# Fitting a minibinder to a plant peptidylprolyl isomerase

The starting design is a 65-residue minibinder with four helices, lying across two regions of a peptidylprolyl isomerase from a flowering plant (Mesangiospermae). Every structure and every effect on binding described here is computed by a predictive model, not measured.

Target sequence: MDDVTDLTGDGGVIKKIVARAKVGALAPSEDLPMVDVHYEGTLAETGEVFDTTHEDNSVFSFELGKGTVIQAWDIALKTMKVGEVAKITCKPEYAYGAAGSPPDIPPNATLIFEVELLSCRPRKGSSLGSASAERARLEELKKQREIAASVKEEEKKKREEAKAAAAARIQAKLEAKKGQGKGKGKGK

Starting design: MSEEEEEKIRRFARRYFRLMSEEFYRAIMERGGFEDPEELEEFLAQFPVDQEELLEFLARFRERQ

A model of the two together, with the target as the first chain:
């Protein structure tokens, strides 16, 4: 009845099956490492939704097992099958840790993601058949980035100068008032 | 309409940016030569290809061939 599993053995990532996949459903693998999901993330402490793909009906995609996303997702999605919906409760050590993810995710937050695995797919010709195309695309993006950067540099400098001036004022005030603050979690 | 498609790509990029592991974020910042998180976020939001091509491009900062 309850399909609850401790995926890490330390309580750090807990999976609860909300809807089962059909028997024989595809699962992610080395041959099918690209996953497509719907998800909704909430803060466990408050119940506040900090992100959801359901409201705009968009699909989120990533390559599983490469350490590119928060660790809880790499761990949990490996256990899912296409069509499955699961709640993934993630301690901060497997998510955003002490830093959090401002502005929506505070430090040391436990998160609950409800994830639906929509499909899994092979990696498109990224390593062999498209090496020269990837080099050409990278060179073109580098050129475009350099051109865009020069065009935007003037506007960005004005904005950054204003930000830097504001930050310098704040920093100077902090340096001037810098006592031995044995503060509870001040991480500026 | 094309603005709506750009908004979906921007939203995807922002979600990916939020979900990045710390290690991957740092690898992209170093190897991509980005000075601050706003620059990276703007670059990702202006990426004009579909989601899979964006993912494949970003993954190159993580792996060695």
């Amino acid at each position: 009845m309850d399909d609850v599993t401790d995926l890490t053995g330390d309580g750090g990532v807990i999976k609860k099956i909300v809807a089962r996949a059909k028997v024989g459903a595809l699962a992610p693998s080395e041959d099918l490492p690209m996953v497509d999901v719907h998800y909704e993330g909430t803060l466990a402490e408050t119940g506040e939704v900090f992100d959801t793909t359901h409201e705009d009906n968009s699909v989120f995609s990533f390559e599983l097992g490469k350490g590119t996303v928060i660790q809880a997702w790499d761990i949990a999605l490996k256990t899912m099958k296409v069509g499955e919906v699961a709640k993934i409760t993630c301690k901060p050590e497997y998510a955003y840790g002490a830093a959090g993810s401002p502005p929506d995710i505070p430090p040391n937050a436990t998160l609950i993601f409800e994830v639906e695995l929509l499909s899994c797919r092979p990696r498109k010709g990224s390593s062999l058949g498209s090496a020269s195309a990837e080099r050409a695309r990278l060179e073109e993006l580098k050129k475009q980035r350099e051109i865009a950067a020069s065009v935007k540099e003037e506007e960005k400098k004005k904005r950054e100068e204003a930000k830097a001036a504001a930050a310098a004022r704040i920093q100077a005030k902090l340096e001037a008032k810098k006592g031995q603050g044995k503060g509870k979690g001040k991480g500026k | 309409m094309s603005e709506e498609e750009e908004e979906k790509i921007r939203r995807f990029a922002r979600r990916y940016f939020r979900l990045m592991s710390e290690e991957f974020y740092r690898a992209i910042m170093e190897r991509g030569g980005f000075e601050d998180p706003e620059e990276l976020e703007e670059f990702l939001a202006q990426f004009p290809v579909d989601q899979e091509e964006l993912l494949e491009f970003l993954a190159r900062f993580r792996e060695r061939q």

The binder's first helix places Leu19 in a hydrophobic pocket formed by target Tyr39, Phe60, Ile70, Trp73 and Phe113. Nearby, binder Arg11, Arg15 and Arg18 pair with target aspartates. On the target's helical region, binder Phe34, Phe43, Phe47 and Phe57 cover a patch made of Leu138, Leu141 and Arg145.

Each step makes one or more replacements in the template, meaning the best design so far.

## The pocket rim and the fourth helix

Step 1. What does p.Arg18Phe, near the end of the binder's first helix, do to the design?

Result: Predicted affinity is much lower. In the template, Arg18 forms a salt bridge with target Asp104, and its backbone hydrogen-bonds to target Tyr96. With phenylalanine here, the model cannot place the binder reliably. An aromatic ring has no charge to offer the aspartate, so the missing salt bridge is a plausible cause. Arg18 stays.

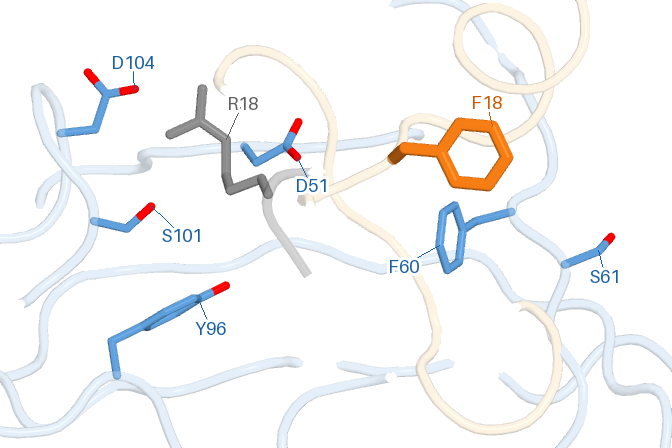
The site of p.Arg18Phe, with the old side chain in gray, the new one in orange, and target residues including Asp51, Tyr96 and Asp104 in blue. These views use one predicted model apiece and draw its polar contacts as dashes; the text follows the consensus of the predictions, so the two can differ.

Step 2. How does the design respond to p.Glu63Gly, near the end of the fourth helix?

Result: It ranks far lower. Binder Glu63 has no consistent partner on the target, and the variant has no dependable pose, so contacts do not explain the loss. Glycine makes a backbone more flexible and may fray this helix. The template is unchanged.

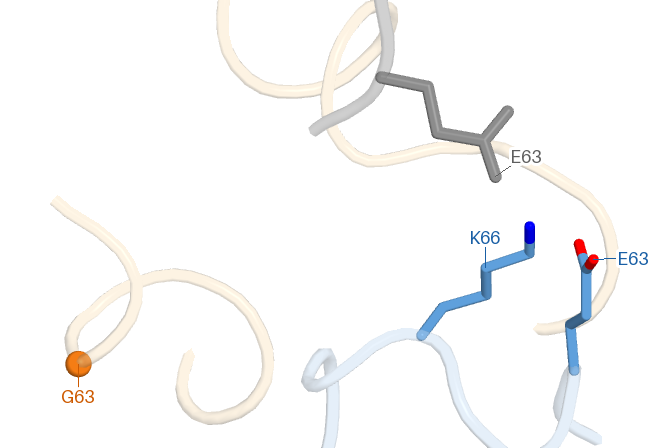
The binder's p.Glu63Gly, shown with the target's own Glu63 and Lys66.

Step 3. What happens when p.Gly32Phe in the second helix is combined with p.Arg60Val and p.Arg64Gln in the fourth?

Result: The modelled interface improves greatly. Where Gly32 only grazes target Arg145, Phe32 rests against target Leu138, Leu141, Lys142 and Arg145. Arg60 just brushes target Glu134 and Leu138, whereas Val60 sits against Glu134 and Arg135. Position 64 goes from no lasting contact to a light touch on target Arg135 and Leu138.

The binder also shifts. Its Glu39 and Glu63 gain salt bridges to target Lys152 and Arg123, respectively, and its Phe43 meets Leu141. Packing is lost between binder Glu52 and target Lys124, and between binder Leu55 and target Phe62. More nonpolar surface and less positive charge probably suit a target helix bearing leucines and basic residues, although no single replacement can take the credit. All three enter the template.

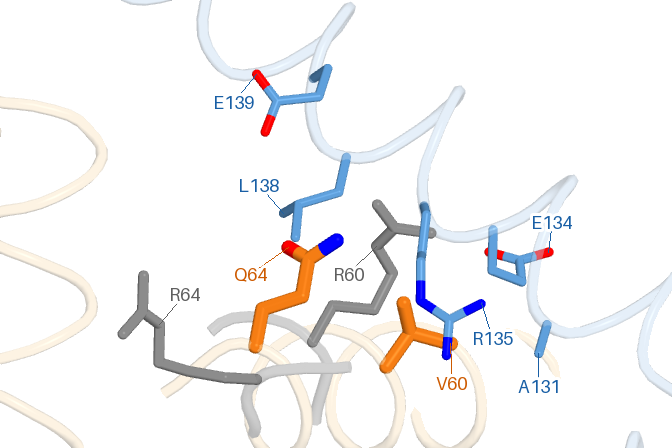
The replacements p.Arg60Val and p.Arg64Gln beside target Glu134, Arg135 and Leu138.

Step 4. What follows from p.Glu56Arg, a charge reversal in the fourth helix?

Result: The replacement is predicted to impair binding severely. Binder Glu56 lies close to target Glu134, so arginine might be expected to turn repulsion into attraction. Yet the variant finds no convincing position on the target, an outcome this charge pair does not explain. The template keeps Glu56.

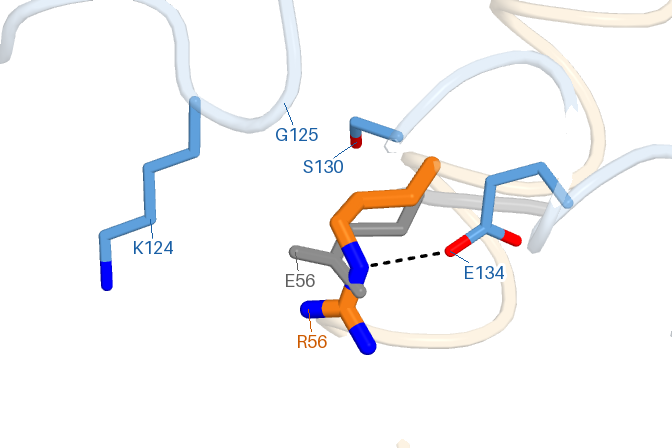
The site of p.Glu56Arg, with target Lys124, Gly125, Ser130 and Glu134.

## Along the target's helical region

Step 5. How does the binder fare with p.Phe24Val and p.Arg31Ala in the second helix, plus p.Phe47His in the loop before the fourth?

Result: By the model, it is far less likely to bind. In the template, Phe24 leans on target Thr68, and Phe47 on target Arg137 and Leu141. Arg31 pairs with target Glu139 while lying near the similarly charged Lys142. The variant cannot be placed with confidence. Reduced hydrophobic packing and the removal of a salt bridge could both contribute, but this step cannot separate them. None of the replacements is kept.

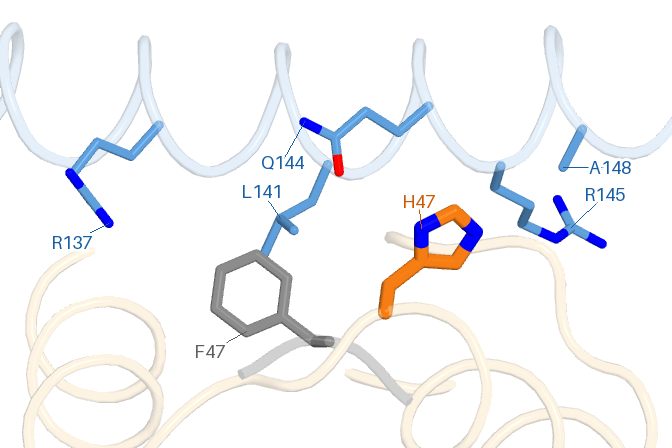
The replacement p.Phe47His, with target residues including Arg137, Leu141 and Gln144.

Step 6. What is the effect of p.Phe43Met in the third helix, together with p.Glu52Arg and p.Glu63Asp in the fourth?

Result: The modelled interface deteriorates sharply. Before the change, binder Phe43 touches target Leu141, Glu52 pairs with target Arg121, and Glu63 pairs with target Arg123 and Arg135. Methionine lacks the flat ring, arginine would face another positive charge, and aspartate has a shorter reach. Any of these might matter, and there is no trustworthy new pose to inspect. The template stands.

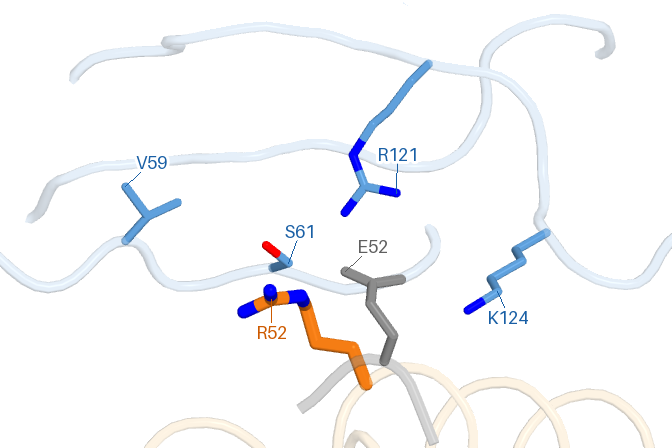
The site of p.Glu52Arg, with target Val59, Ser61, Arg121 and Lys124.

Step 7. Where does p.Glu53Trp, early in the fourth helix, leave the design?

Result: It ranks far below the template. Binder Glu53 makes a salt bridge with target Arg137, and with tryptophan the binder's placement becomes uncertain. Although an indole ring can stack against arginine, this position seems better served by a smaller, negatively charged side chain. Glu53 is retained.

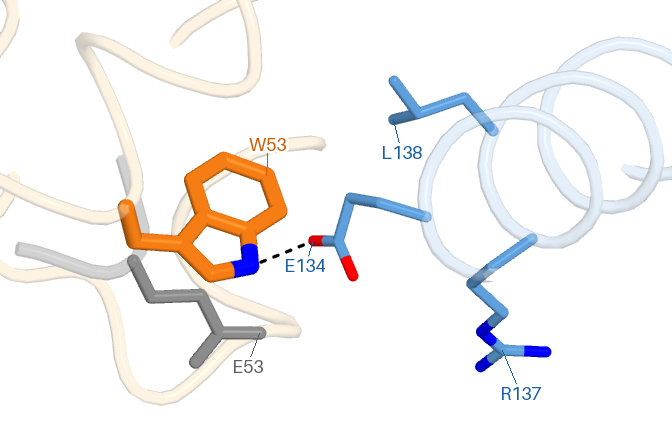
The replacement p.Glu53Trp beside target Glu134, Arg137 and Leu138.

Step 8. What does p.Phe43Ala do on its own in the third helix?

Result: Predicted affinity falls steeply. The Phe43 ring lies against target Leu141, and the alanine variant has no well-defined binding arrangement. A methyl group probably cannot fill the same space. This suggests that bulk matters here, though it does not show whether methionine is to blame in step 6. Phe43 remains.

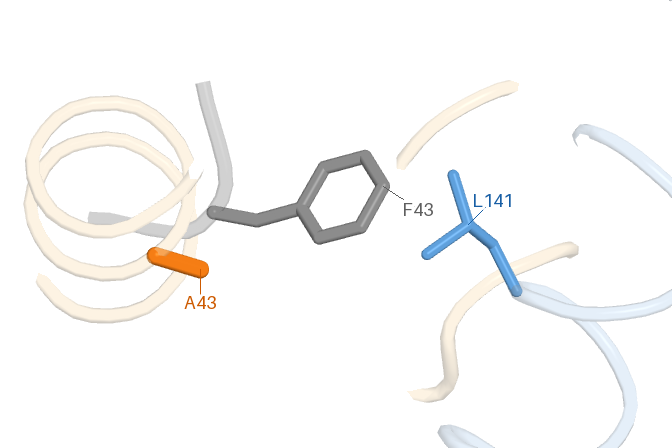
The site of p.Phe43Ala, with target Leu141.

Step 9. What comes of p.Met20Leu in the loop after the first helix, p.Phe32Trp in the second helix and p.Val60Asn in the fourth?

Result: Together they are predicted to impair binding greatly. Binder Met20 only skims target Thr68, Val69 and Ile70, whereas Phe32 and Val60 are seated against the target helix, around Leu141 and Arg135 respectively. No reliable pose emerges for the variant. Tryptophan may be too large or asparagine too polar, and an effect of leucine cannot be excluded. All three are set aside.

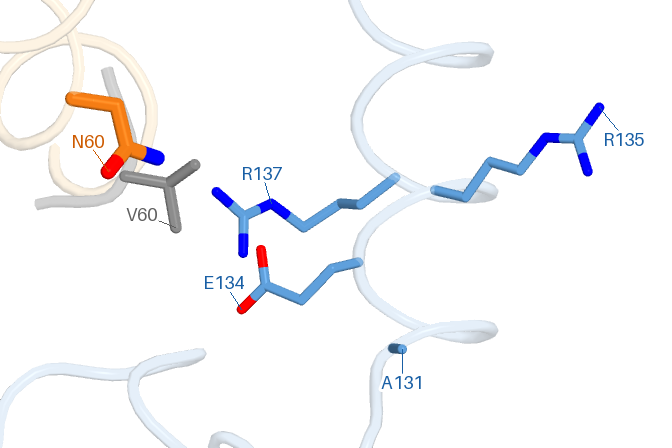
The replacement p.Val60Asn, with target Ala131, Glu134, Arg135 and Arg137.

## The pocket's acidic edge and the second helix

Step 10. How does p.Arg15Ala in the first helix perform alongside p.Val60Glu and p.Arg62Tyr in the fourth?

Result: The variant is much less likely to bind, by the model. Binder Arg15 forms salt bridges with target Asp51 and Asp56, hydrogen-bonds to the Thr52 backbone, and lies against Tyr39, Thr53 and Phe60. Binder Arg62 hydrogen-bonds to the backbone of target Lys66 and touches Thr68. The new pose is uncertain, but alanine cannot reproduce the Arg15 network, and Glu60 might repel target Glu134. The individual effects are unresolved, and the template is unchanged.

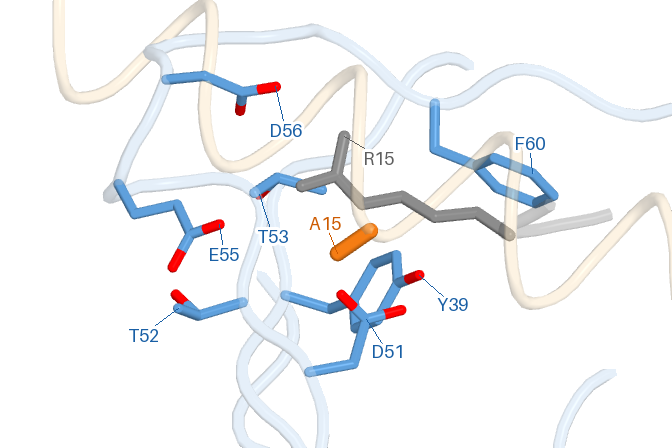
The site of p.Arg15Ala, with target residues including Asp51, Thr52, Asp56 and Phe60.

Step 11. What if the only replacement is p.Arg15Val?

Result: Predicted affinity is far lower. Valine can neither pair with target Asp51 and Asp56 nor donate a side-chain hydrogen bond to Thr52, and the model no longer settles on a pose. This step isolates position 15 and suggests that arginine's length and charge suit the site. Valine's weaker preference for helices may add to the cost. Arg15 stays.

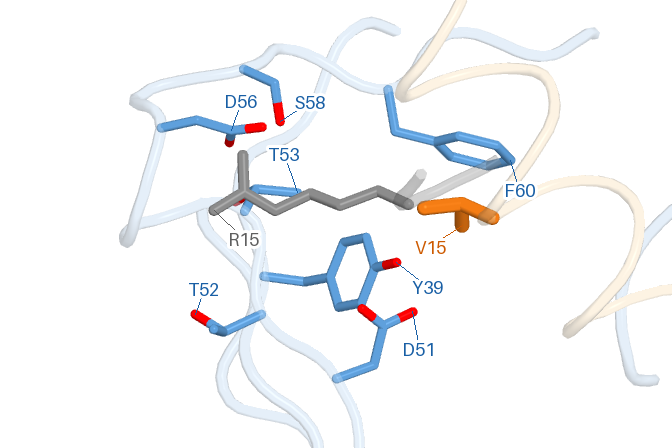
The replacement p.Arg15Val, with target residues including Tyr39, Asp51, Asp56 and Ser58.

Step 12. What does p.Ile28Leu, an exchange of isomers in the second helix, bring?

Result: Predicted affinity is higher. Neither side chain makes persistent contact with the target. Elsewhere, binder Tyr16 gains packing against target Thr68 and Val69, while binder Glu63 loses its salt bridge to target Arg123. The benefit is presumably indirect: leucine favors helices more than isoleucine does and may adjust the binder's internal packing. Leu28 joins the template.

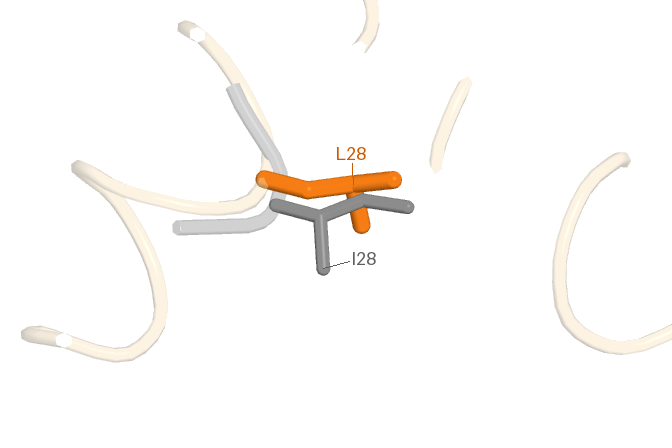
The site of p.Ile28Leu, with no target residue near enough to be drawn.

## The fourth helix and the loop leading into it

Step 13. How does the loop replacement p.Phe47His behave by itself?

Result: The modelled interface deteriorates greatly. In the current template, Phe47 rests on target Leu141 and Gln144, while the histidine variant has no secure placement. Histidine keeps a ring but is smaller and more polar, which probably makes it a poor partner for leucine. It may therefore also contribute to the loss in step 5. Phe47 is kept.

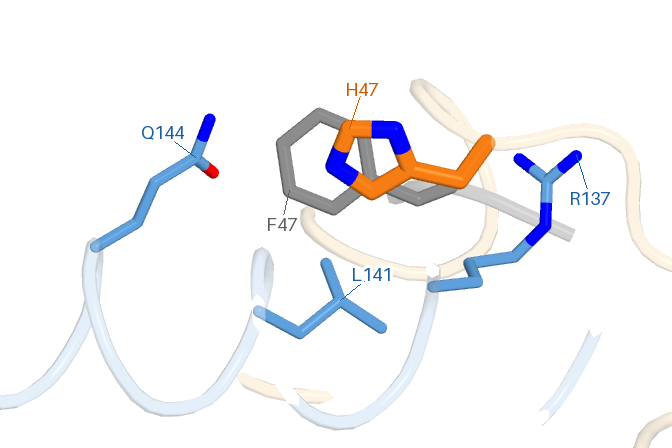
The replacement p.Phe47His beside target Arg137, Leu141 and Gln144.

Step 14. What happens with p.Glu30Lys in the second helix, and p.Glu52Asp and p.Glu56Arg in the fourth?

Result: The design ranks lower. Position 30 has no stable target contact in either form. Glu52 pairs with target Arg121, whereas Asp52 pairs with Lys124. Glu56 touches target Glu134 and hydrogen-bonds to the Gly125 backbone, whereas Arg56 makes a salt bridge with Glu134. Meanwhile, binder Tyr16 loses its packing against target Phe62, Thr68 and Val69.

The new salt bridges apparently do not make up for what is lost. Arg56 is compatible with a defined pose here, unlike in step 4, so its effect may depend on the surrounding sequence. None of these replacements is carried forward.

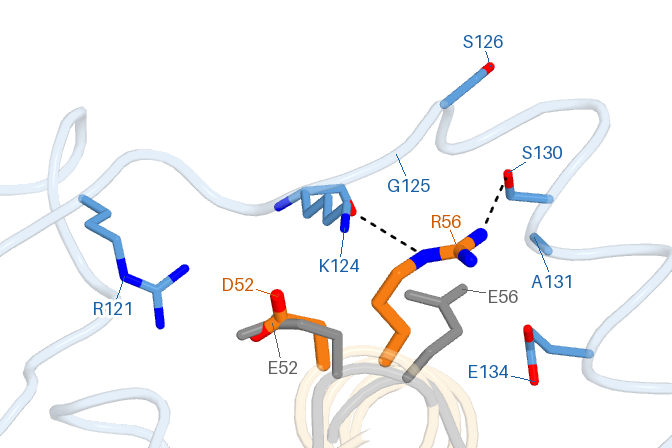
The replacements p.Glu56Arg and p.Glu52Asp, with target residues including Arg121, Lys124, Gly125 and Glu134.

Step 15. What does p.Leu55Ile, an exchange of isomers in the fourth helix, bring?

Result: It is predicted to impair binding. Like leucine, Ile55 touches target Met34 and Ser61, and it adds Phe62. Binder Ala59 gains packing against target Glu63, as do binder Arg62 and Glu63 against target Lys66, while binder Glu56 loses its packing with Glu134. These mostly added contacts do not explain the decline. Isoleucine's branching close to the backbone may suit the helix less well. Leu55 stays.

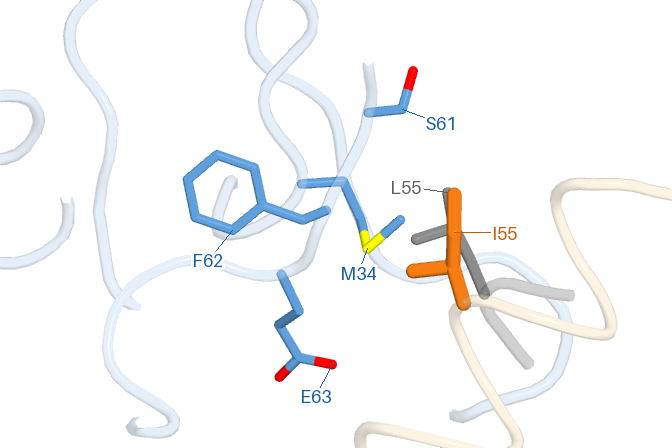
The site of p.Leu55Ile, with target Met34, Ser61, Phe62 and Glu63.

## The whole interface

The best design overall is the template from step 12. It carries p.Ile28Leu, p.Gly32Phe, p.Arg60Val and p.Arg64Gln, ranks far higher than the start, and has a confidently predicted interface.

Final design: MSEEEEEKIRRFARRYFRLMSEEFYRALMERFGFEDPEELEEFLAQFPVDQEELLEFLAVFREQQ

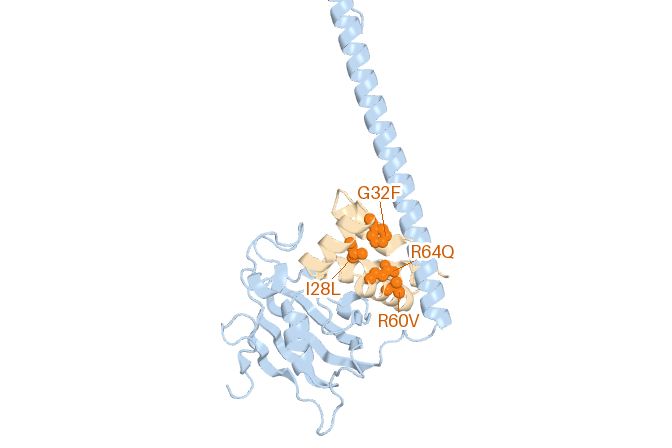
The final complex, with the target in pale blue, the binder in pale orange, and side chains that differ from the start as orange spheres.

At the target's pocket, the predictions favor a hydrophobic anchor flanked by arginines. Binder Leu19 fills the pocket, with Phe12 and Tyr16 on target Phe60, although no step varies them. Arg15 and Arg18 engage the surrounding aspartates, and a nonpolar replacement of either is costly.

Along the target helix, they favor nonpolar cover from binder Phe32, Phe43, Phe47, Phe57 and Val60. The evidence is direct for Phe43 and Phe47, while Phe32 and Val60 are supported only as a group with Gln64. Acidic side chains complete this side, with binder Glu53 facing target Arg137 and Glu52 facing Arg121.

Within the binder's helices, the predictions prefer leucine to isoleucine at positions 28 and 55. They argue against glycine at 63, tryptophan at 53, shrinking the rings at 43 and 47, and reversing the charge at 56 merely because a like charge lies nearby.